How does a small protein cover a greasy patch that has charges all around it? Our target, an MPN domain-containing protein from Lentisphaerota, poses that problem. Its helices present F78, I82, M83, I112, I119 and F120, bordered by R75, K79, D115, K118 and a loop carrying D85.

Here is the target: MNHQPWEEMMKLYVKEKSDLGYYASEPSSVFQEFKCLADADQESLWILGTNTKNKVKIKEMINLGGLDSCNVYPRIIFKRLIMTDCSAVIMIHNHPSGIPDPSNDDIRLTSIVKDGAKIFDIRLLDHIIVGENSYFSFREKNLI

And here is the starting minibinder: GLRIHLRIKFKSDDGGETRERTARTVIDVDSEEEVQRYISIAMGIAEALKSGDDDDEVEEVEVRIRVVRN

The two are predicted to dock like this:
């Protein structure tokens, strides 16, 4: 197929943006939902925003392309979370290389979002990096 | 150490109704560098709340910061 996975996810998001209804519970479950991004030829950054019971309220792409400007994405993320009354967030992004190990930029972004979350009493539940048949979870590695 | 008392207060318009929202937090840090980091993050988010090209904008964004030695 010639479609990029992020195109399919954007199309589904536009069509089904109401009642997401499911719970973001396990890193492996989140990985399975976003697994198709491992085949993408570009990096993308996504968020799942949840209520206090981890029920997903929003699923949005924040950026398409390299994560080379850390200062812009936290602002966009928190505006969306605040305006939709989310109490928690999961970040998801993919590495087209298939290797899910975090870059220095990924680590820096995670730190800034963690600190921003404290300001608004929002929980950063995890940051999951999707690779080929594998993922890196900041939560599982005790980095959050 | 240092203790940051932070309040961000703003009004938002959701479906024609204005809501006043307040985020209050207390953050303990060890250095002035960490204080400046949290202030920078808070001001950046407040600026993002102010800016926008649509009708559901946030208005009257107020940031109050007090730092005390603890």
């Amino acid at each position: 197929m010639n479609h990029q996975p992020w195109e399919e996810m954007m199309k589904l998001y536009v069509k089904e943006k109401s009642d997401l209804g499911y719970y973001a519970s396990e890193p492996s479950s989140v990985f399975q939902e976003f697994k198709c991004l491992a085949d993408a030829d570009q990096e993308s950054l996504w968020i799942l925003g949840t209520n206090t019971k981890n029920k997903v309220k929003i699923k949005e792409m924040i950026n398409l392309g390299g994560l080379d400007s850390c200062n812009v994405y936290p602002r966009i993320i928190f505006k969306r979370l605040i305006m939709t009354d989310c109490s928690a967030v999961i970040m998801i992004h993919n590495h087209p290389s298939g290797i899910p190990d975090p870059s220095n930029d990924d680590i820096r972004l995670t730190s800034i979002v963690k600190d921003g979350a404290k300001i608004f009493d929002i929980r950063l539940l995890d940051h999951i990096i999707v690779g080929e048949n594998s993922y890196f979870s900041f939560r599982e590695k005790n980095l959050i | 150490g240092l203790r940051i008392h932070l309040r961000i207060k703003f009004k938002s318009d959701d479906g024609g109704e204005t809501r006043e929202r307040t985020a209050r937090t207390v953050i303990d840090v060890d250095s002035e560098e960490e204080v400046q980091r949290y202030i920078s993050i808070a001001m950046g988010i407040a600026e993002a709340l102010k800016s926008g090209d649509d009708d559901d904008e946030v208005e009257e964004v107020e940031v109050r910061i007090r730092v005390v030695r603890n």

The binder has 70 residues, and every higher number we meet belongs to the target. It approaches with two strands, a helix and a loop. All the structures and binding effects here come from computer prediction, and none has been measured. Each mutant is built from, and compared with, the best design so far, which we call the template.

We begin with I27V, and predicted binding is weaker. The isoleucine, on the binder's second strand, only grazes target I119, yet with one carbon fewer the complex can no longer be placed reliably. So faint a contact hardly explains that, and we keep isoleucine.

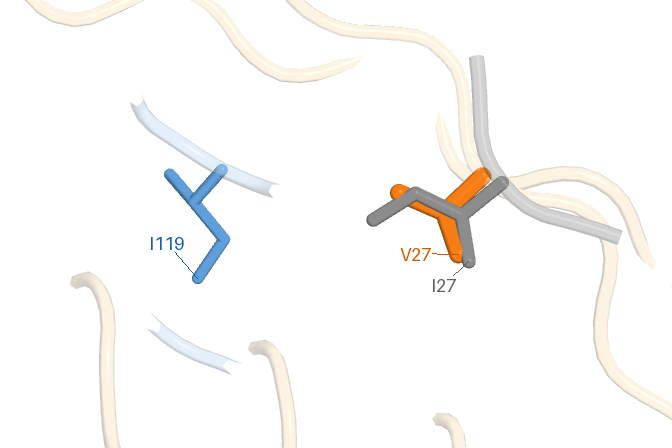
I27V beside target I119, with the old side chain gray, the new one orange and the target's residues blue. The close-ups each come from a single predicted structure, whose polar contacts are dashed; the text counts only contacts that most of the models share.

With V68T, predicted binding is essentially unchanged. This third-strand position makes no lasting contact with the target as either residue, so the new hydroxyl presumably has nothing to offer. The template stays.

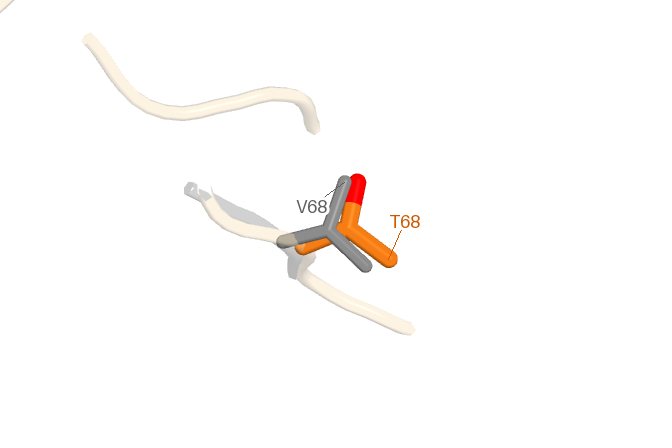
V68T, with no target residue close enough to be drawn.

Next come E17R, T25S and E57Y together, and predicted affinity increases. Positions 17 and 57 stay clear of the target. On the second strand, T25 hydrogen-bonds to the backbone of target K118, whereas S25 bonds to that of I119, still resting against its side chain. Binder I27 now meets K118 and I119, and A42 reaches I119. Losing a methyl may let the binder settle closer, though no mutation is tested alone. All three enter the template.

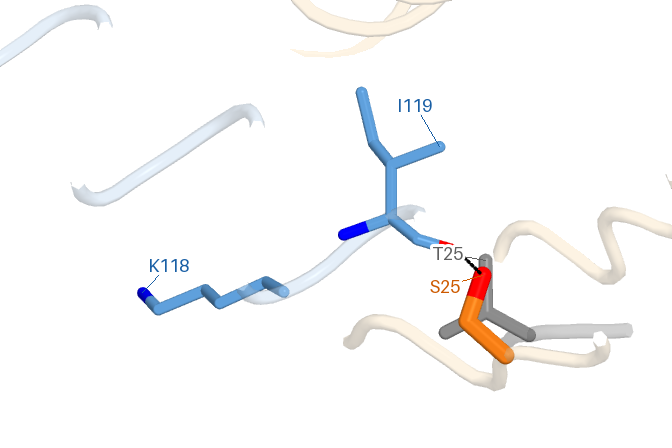
T25S with target K118 and I119.

For I27H with A42D, predicted binding is far weaker, and no dependable complex emerges. Both original residues lie against target I119. Putting a polar ring and a carboxylate beside that hydrocarbon probably costs hydration with little in return. We keep neither.

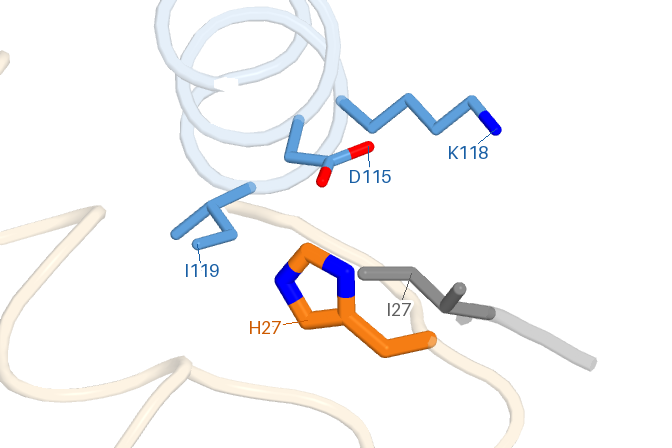
I27H, laid onto the template's pose, with target D115, K118 and I119.

I41F is expected to reduce affinity. In the binder's helix, isoleucine touches target I112, D115 and I119. The ring leaves D115 and adds P74, F78 and G116, but binder R19 loses its salt bridge to D85, and R37 its hydrogen bond to S111. Perhaps the ring wins its extra contacts by displacing its neighbours. The template stands.

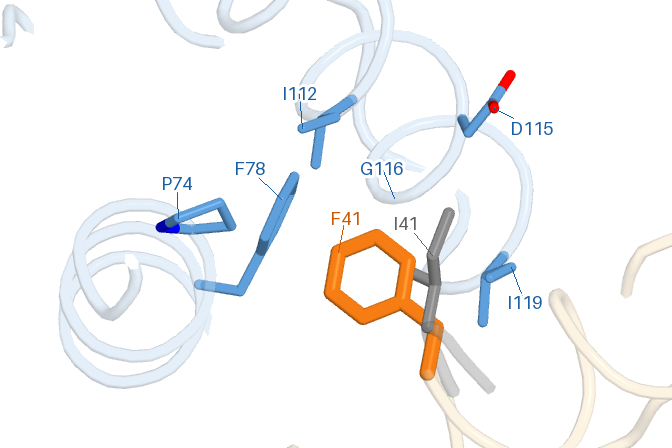
I41F among target P74, F78, I112, D115, G116 and I119.

Now take R37Y, where predicted binding is stronger. This helix arginine forms a salt bridge with target D115 and a hydrogen bond with S111. Tyrosine both hydrogen-bonds to D115 and lies against it. Elsewhere, binder R21 bonds to the C86 backbone and I45 reaches R75, while I27 slips off I119. An exposed salt bridge is often worth little in water, so a ring that supplies both surface and a hydroxyl may serve better. Y37 is carried forward.

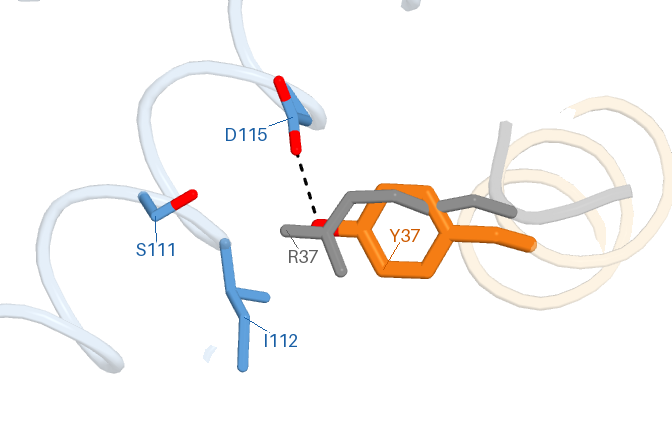
R37Y with target S111, I112 and D115.

Combining F10I, T18R and A23V leaves predicted binding about the same. On the first strand, F10 spans target I82 and F120, while isoleucine just brushes I82. Position 23 touches F120 either way, and 18 remains out of contact. Binder R21 loses its C86 bond, but I27 regains I119 and L49 reaches M83. Gains and losses may cancel, and we leave the template alone.

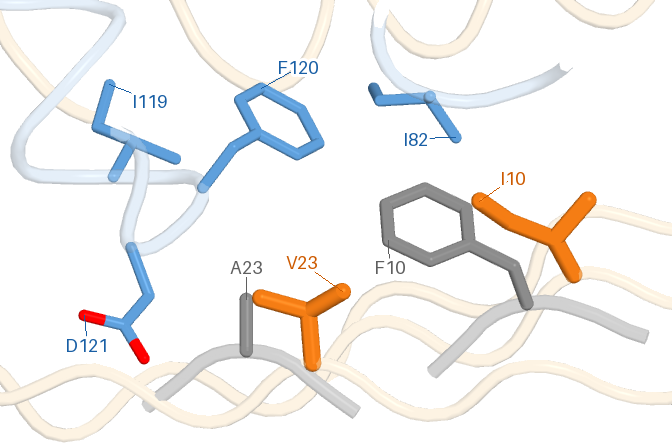
A23V and F10I with target I82, I119, F120 and D121.

When I8L is paired with A23I, predicted affinity decreases. Both strand positions touch target F120 before and after. Binder R21 moves its backbone hydrogen bond from C86 to I82, and I27 picks up I119. These contacts offer no clear explanation, though crowding around F120 is possible. The pair is dropped.

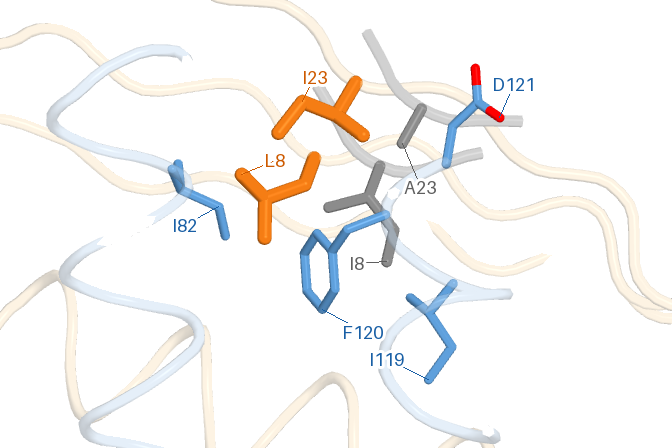
A23I and I8L with target I82, I119, F120 and D121.

The mutant with A48L and V58L is inferior by the computed score. In the helix, leucine extends alanine's contact with target R75 to I76 and K79, while loop position 58 stays on M83. Once again, touching more residues brings no benefit, possibly because the added bulk holds the surfaces apart. We retain A48 and V58.

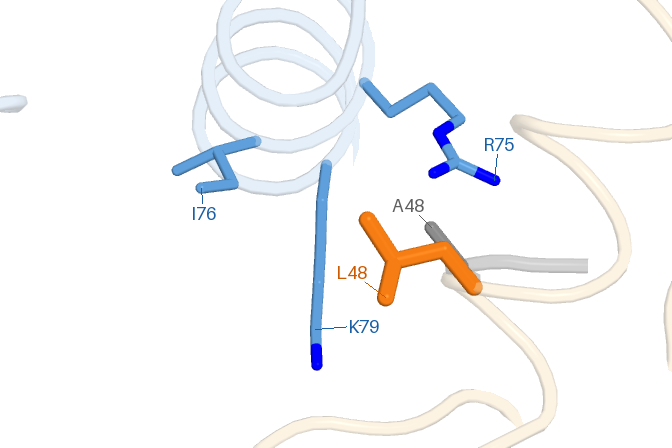
A48L with target R75, I76 and K79.

I27V returns alongside G44A, and predicted binding is greatly reduced. In the template, I27 leans on target K118 and the helix glycine skims R75. The mutant has no trustworthy docked position. Since I27V alone had that effect earlier, we cannot single out the alanine. Neither is adopted.

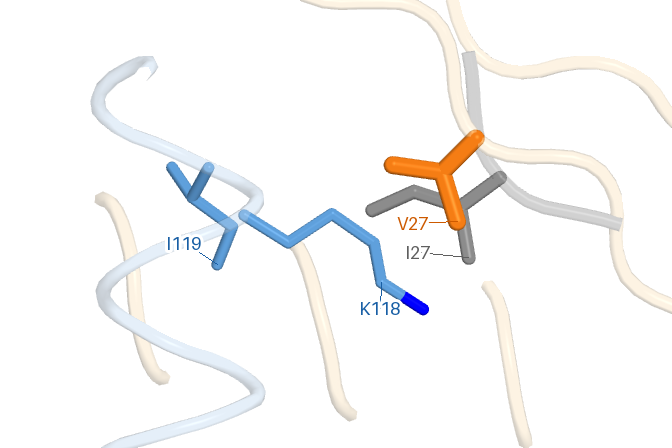
I27V with target K118 and I119.

With I8L, Y37M and I41H, predicted affinity decreases sharply, and the binder's placement becomes uncertain. I8 had been resting on target F120. Methionine cannot reproduce tyrosine's hydrogen bond to D115, and histidine brings polar atoms to the contact with I119. Any of these could contribute, and the template remains.

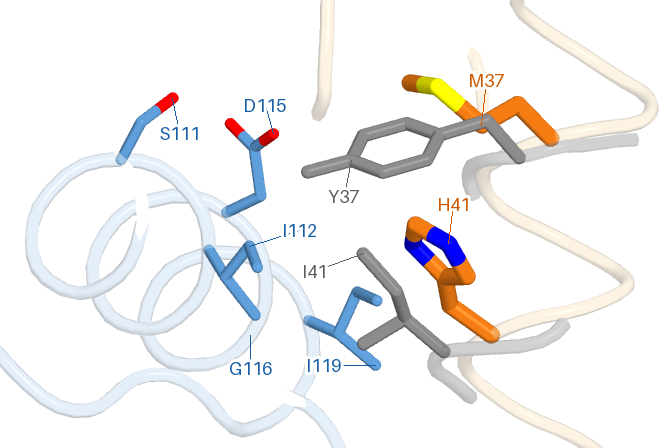
I41H and Y37M with target S111, I112, D115, G116 and I119.

Consider L6E, R21L and A48P, which together are expected to reduce affinity severely. The prediction settles on no credible complex. Glutamate puts a charge where leucine met target I119, leucine cannot make arginine's bonds to D85 and C86, and proline may distort the helix facing R75. With several plausible causes, we discard the set.

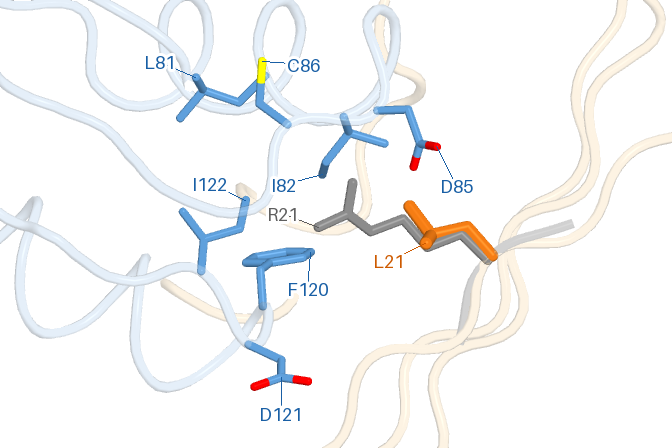
R21L, laid onto the template's pose, with target L81, I82, D85, C86, F120, D121 and I122.

For R24K, I41V and A46K, predicted binding is much weaker, again without a reliable arrangement. R24 only skirts target D121. Valine shortens the side chain touching I119, and lysine introduces a charge where the helix alanine approaches F120. Those two changes seem the likelier causes, but we cannot separate them. None is kept.

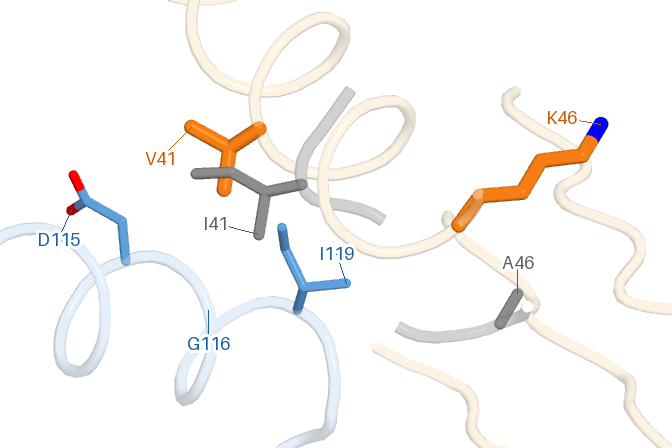
I41V and A46K with target D115, G116 and I119.

F10L, A23S and Y37S give a mutant that is far inferior by the computed score. Leucine keeps target I82 but loses F120, S37 lets go of D115, and binder S25 no longer rests against I119. S23 adds a hydrogen bond to the F120 backbone, apparently too little to offset losing two aromatic side chains. The template is unchanged.

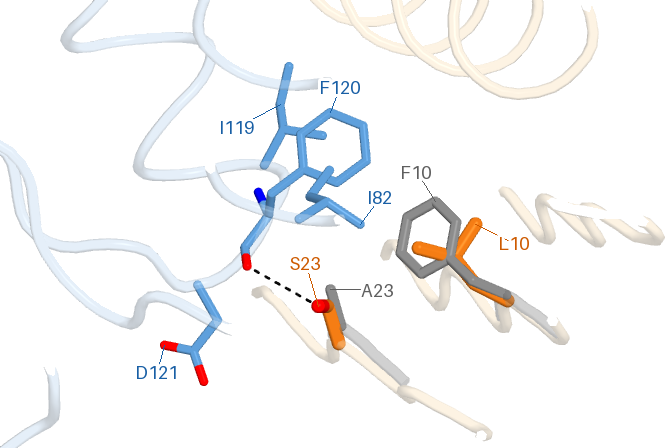
A23S and F10L with target I82, I119, F120 and D121.

Within the helix, Y38I, I41L and G44S are jointly expected to enhance affinity. I38 gives up tyrosine's hydrogen bond to target D115 but keeps I119. L41 reaches I112 and D115 as well as I119, S44 settles against R75, and binder I27 recovers I119. Leucine may offer nonpolar reach without phenylalanine's bulk, though the credit belongs to the group. This becomes the template.

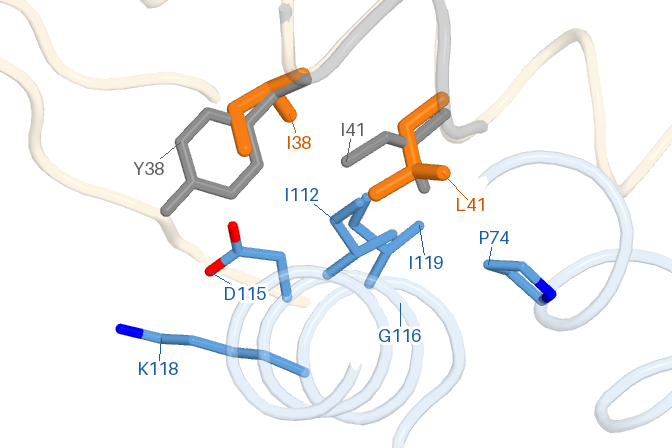
I41L and Y38I with target P74, I112, D115, G116, K118 and I119.

With A46L and S51E, predicted binding is improved. Leucine turns a glancing approach to target F120 into a proper contact. In the loop, where serine just reached K79, glutamate forms a salt bridge with R75 and hydrogen-bonds to K79 through its backbone. Binder S44 also gains hydrogen bonds to R75. Both mutations look chemically well matched, although their shares are unknown, and both are carried forward.

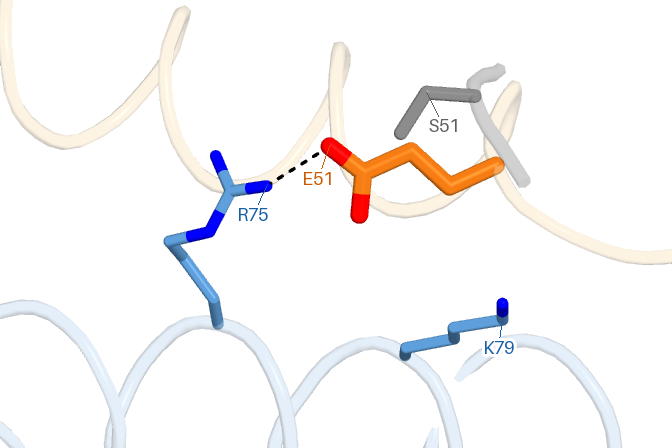
S51E with target R75 and K79.

That mutant is the best overall, with a confidently modelled interface and predicted binding far stronger than at the start. It carries E17R, T25S, R37Y, Y38I, I41L, G44S, A46L, S51E and E57Y.

Its sequence is: GLRIHLRIKFKSDDGGRTRERTARSVIDVDSEEEVQYIISLAMSILEALKEGDDDDYVEEVEVRIRVVRN

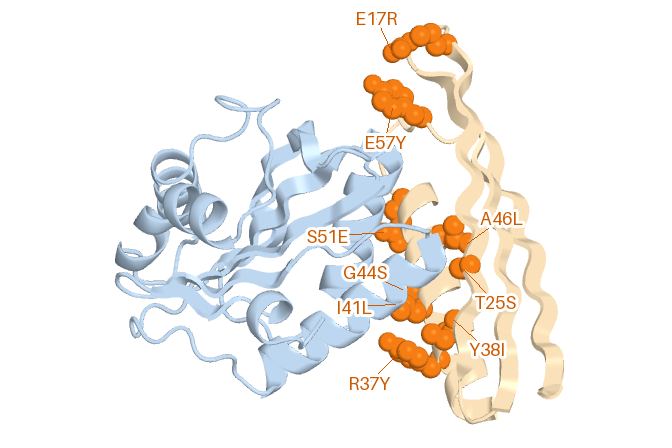
The whole final complex, with the target pale blue, the binder pale orange and side chains that differ from the start as orange spheres.

So what does this target want? The predictions favor nonpolar cover for its I119 and F120. Binder L6, I27, I38, L41 and A42 surround I119, while I8, F10, A23, I45 and L46 surround F120. L49 and V58 extend that cover to target M83.

Around the edge, they favor well-placed polar groups on the binder: serine at 25 for the I119 backbone, tyrosine at 37 for D115, arginine at 21 for D85 and C86, and serine at 44 with glutamate at 51 for R75.

They disfavor trimming binder I27 to valine or enlarging position 41 to phenylalanine, each tested alone. More tentatively, since the evidence comes from combined mutations, they argue against charged or polar replacements at 6, 27, 41, 42 and 46, and against bulky residues at 23 and 48. The modelled site favors a close nonpolar fit at its centre, with hydrogen bonds and charges at the rim.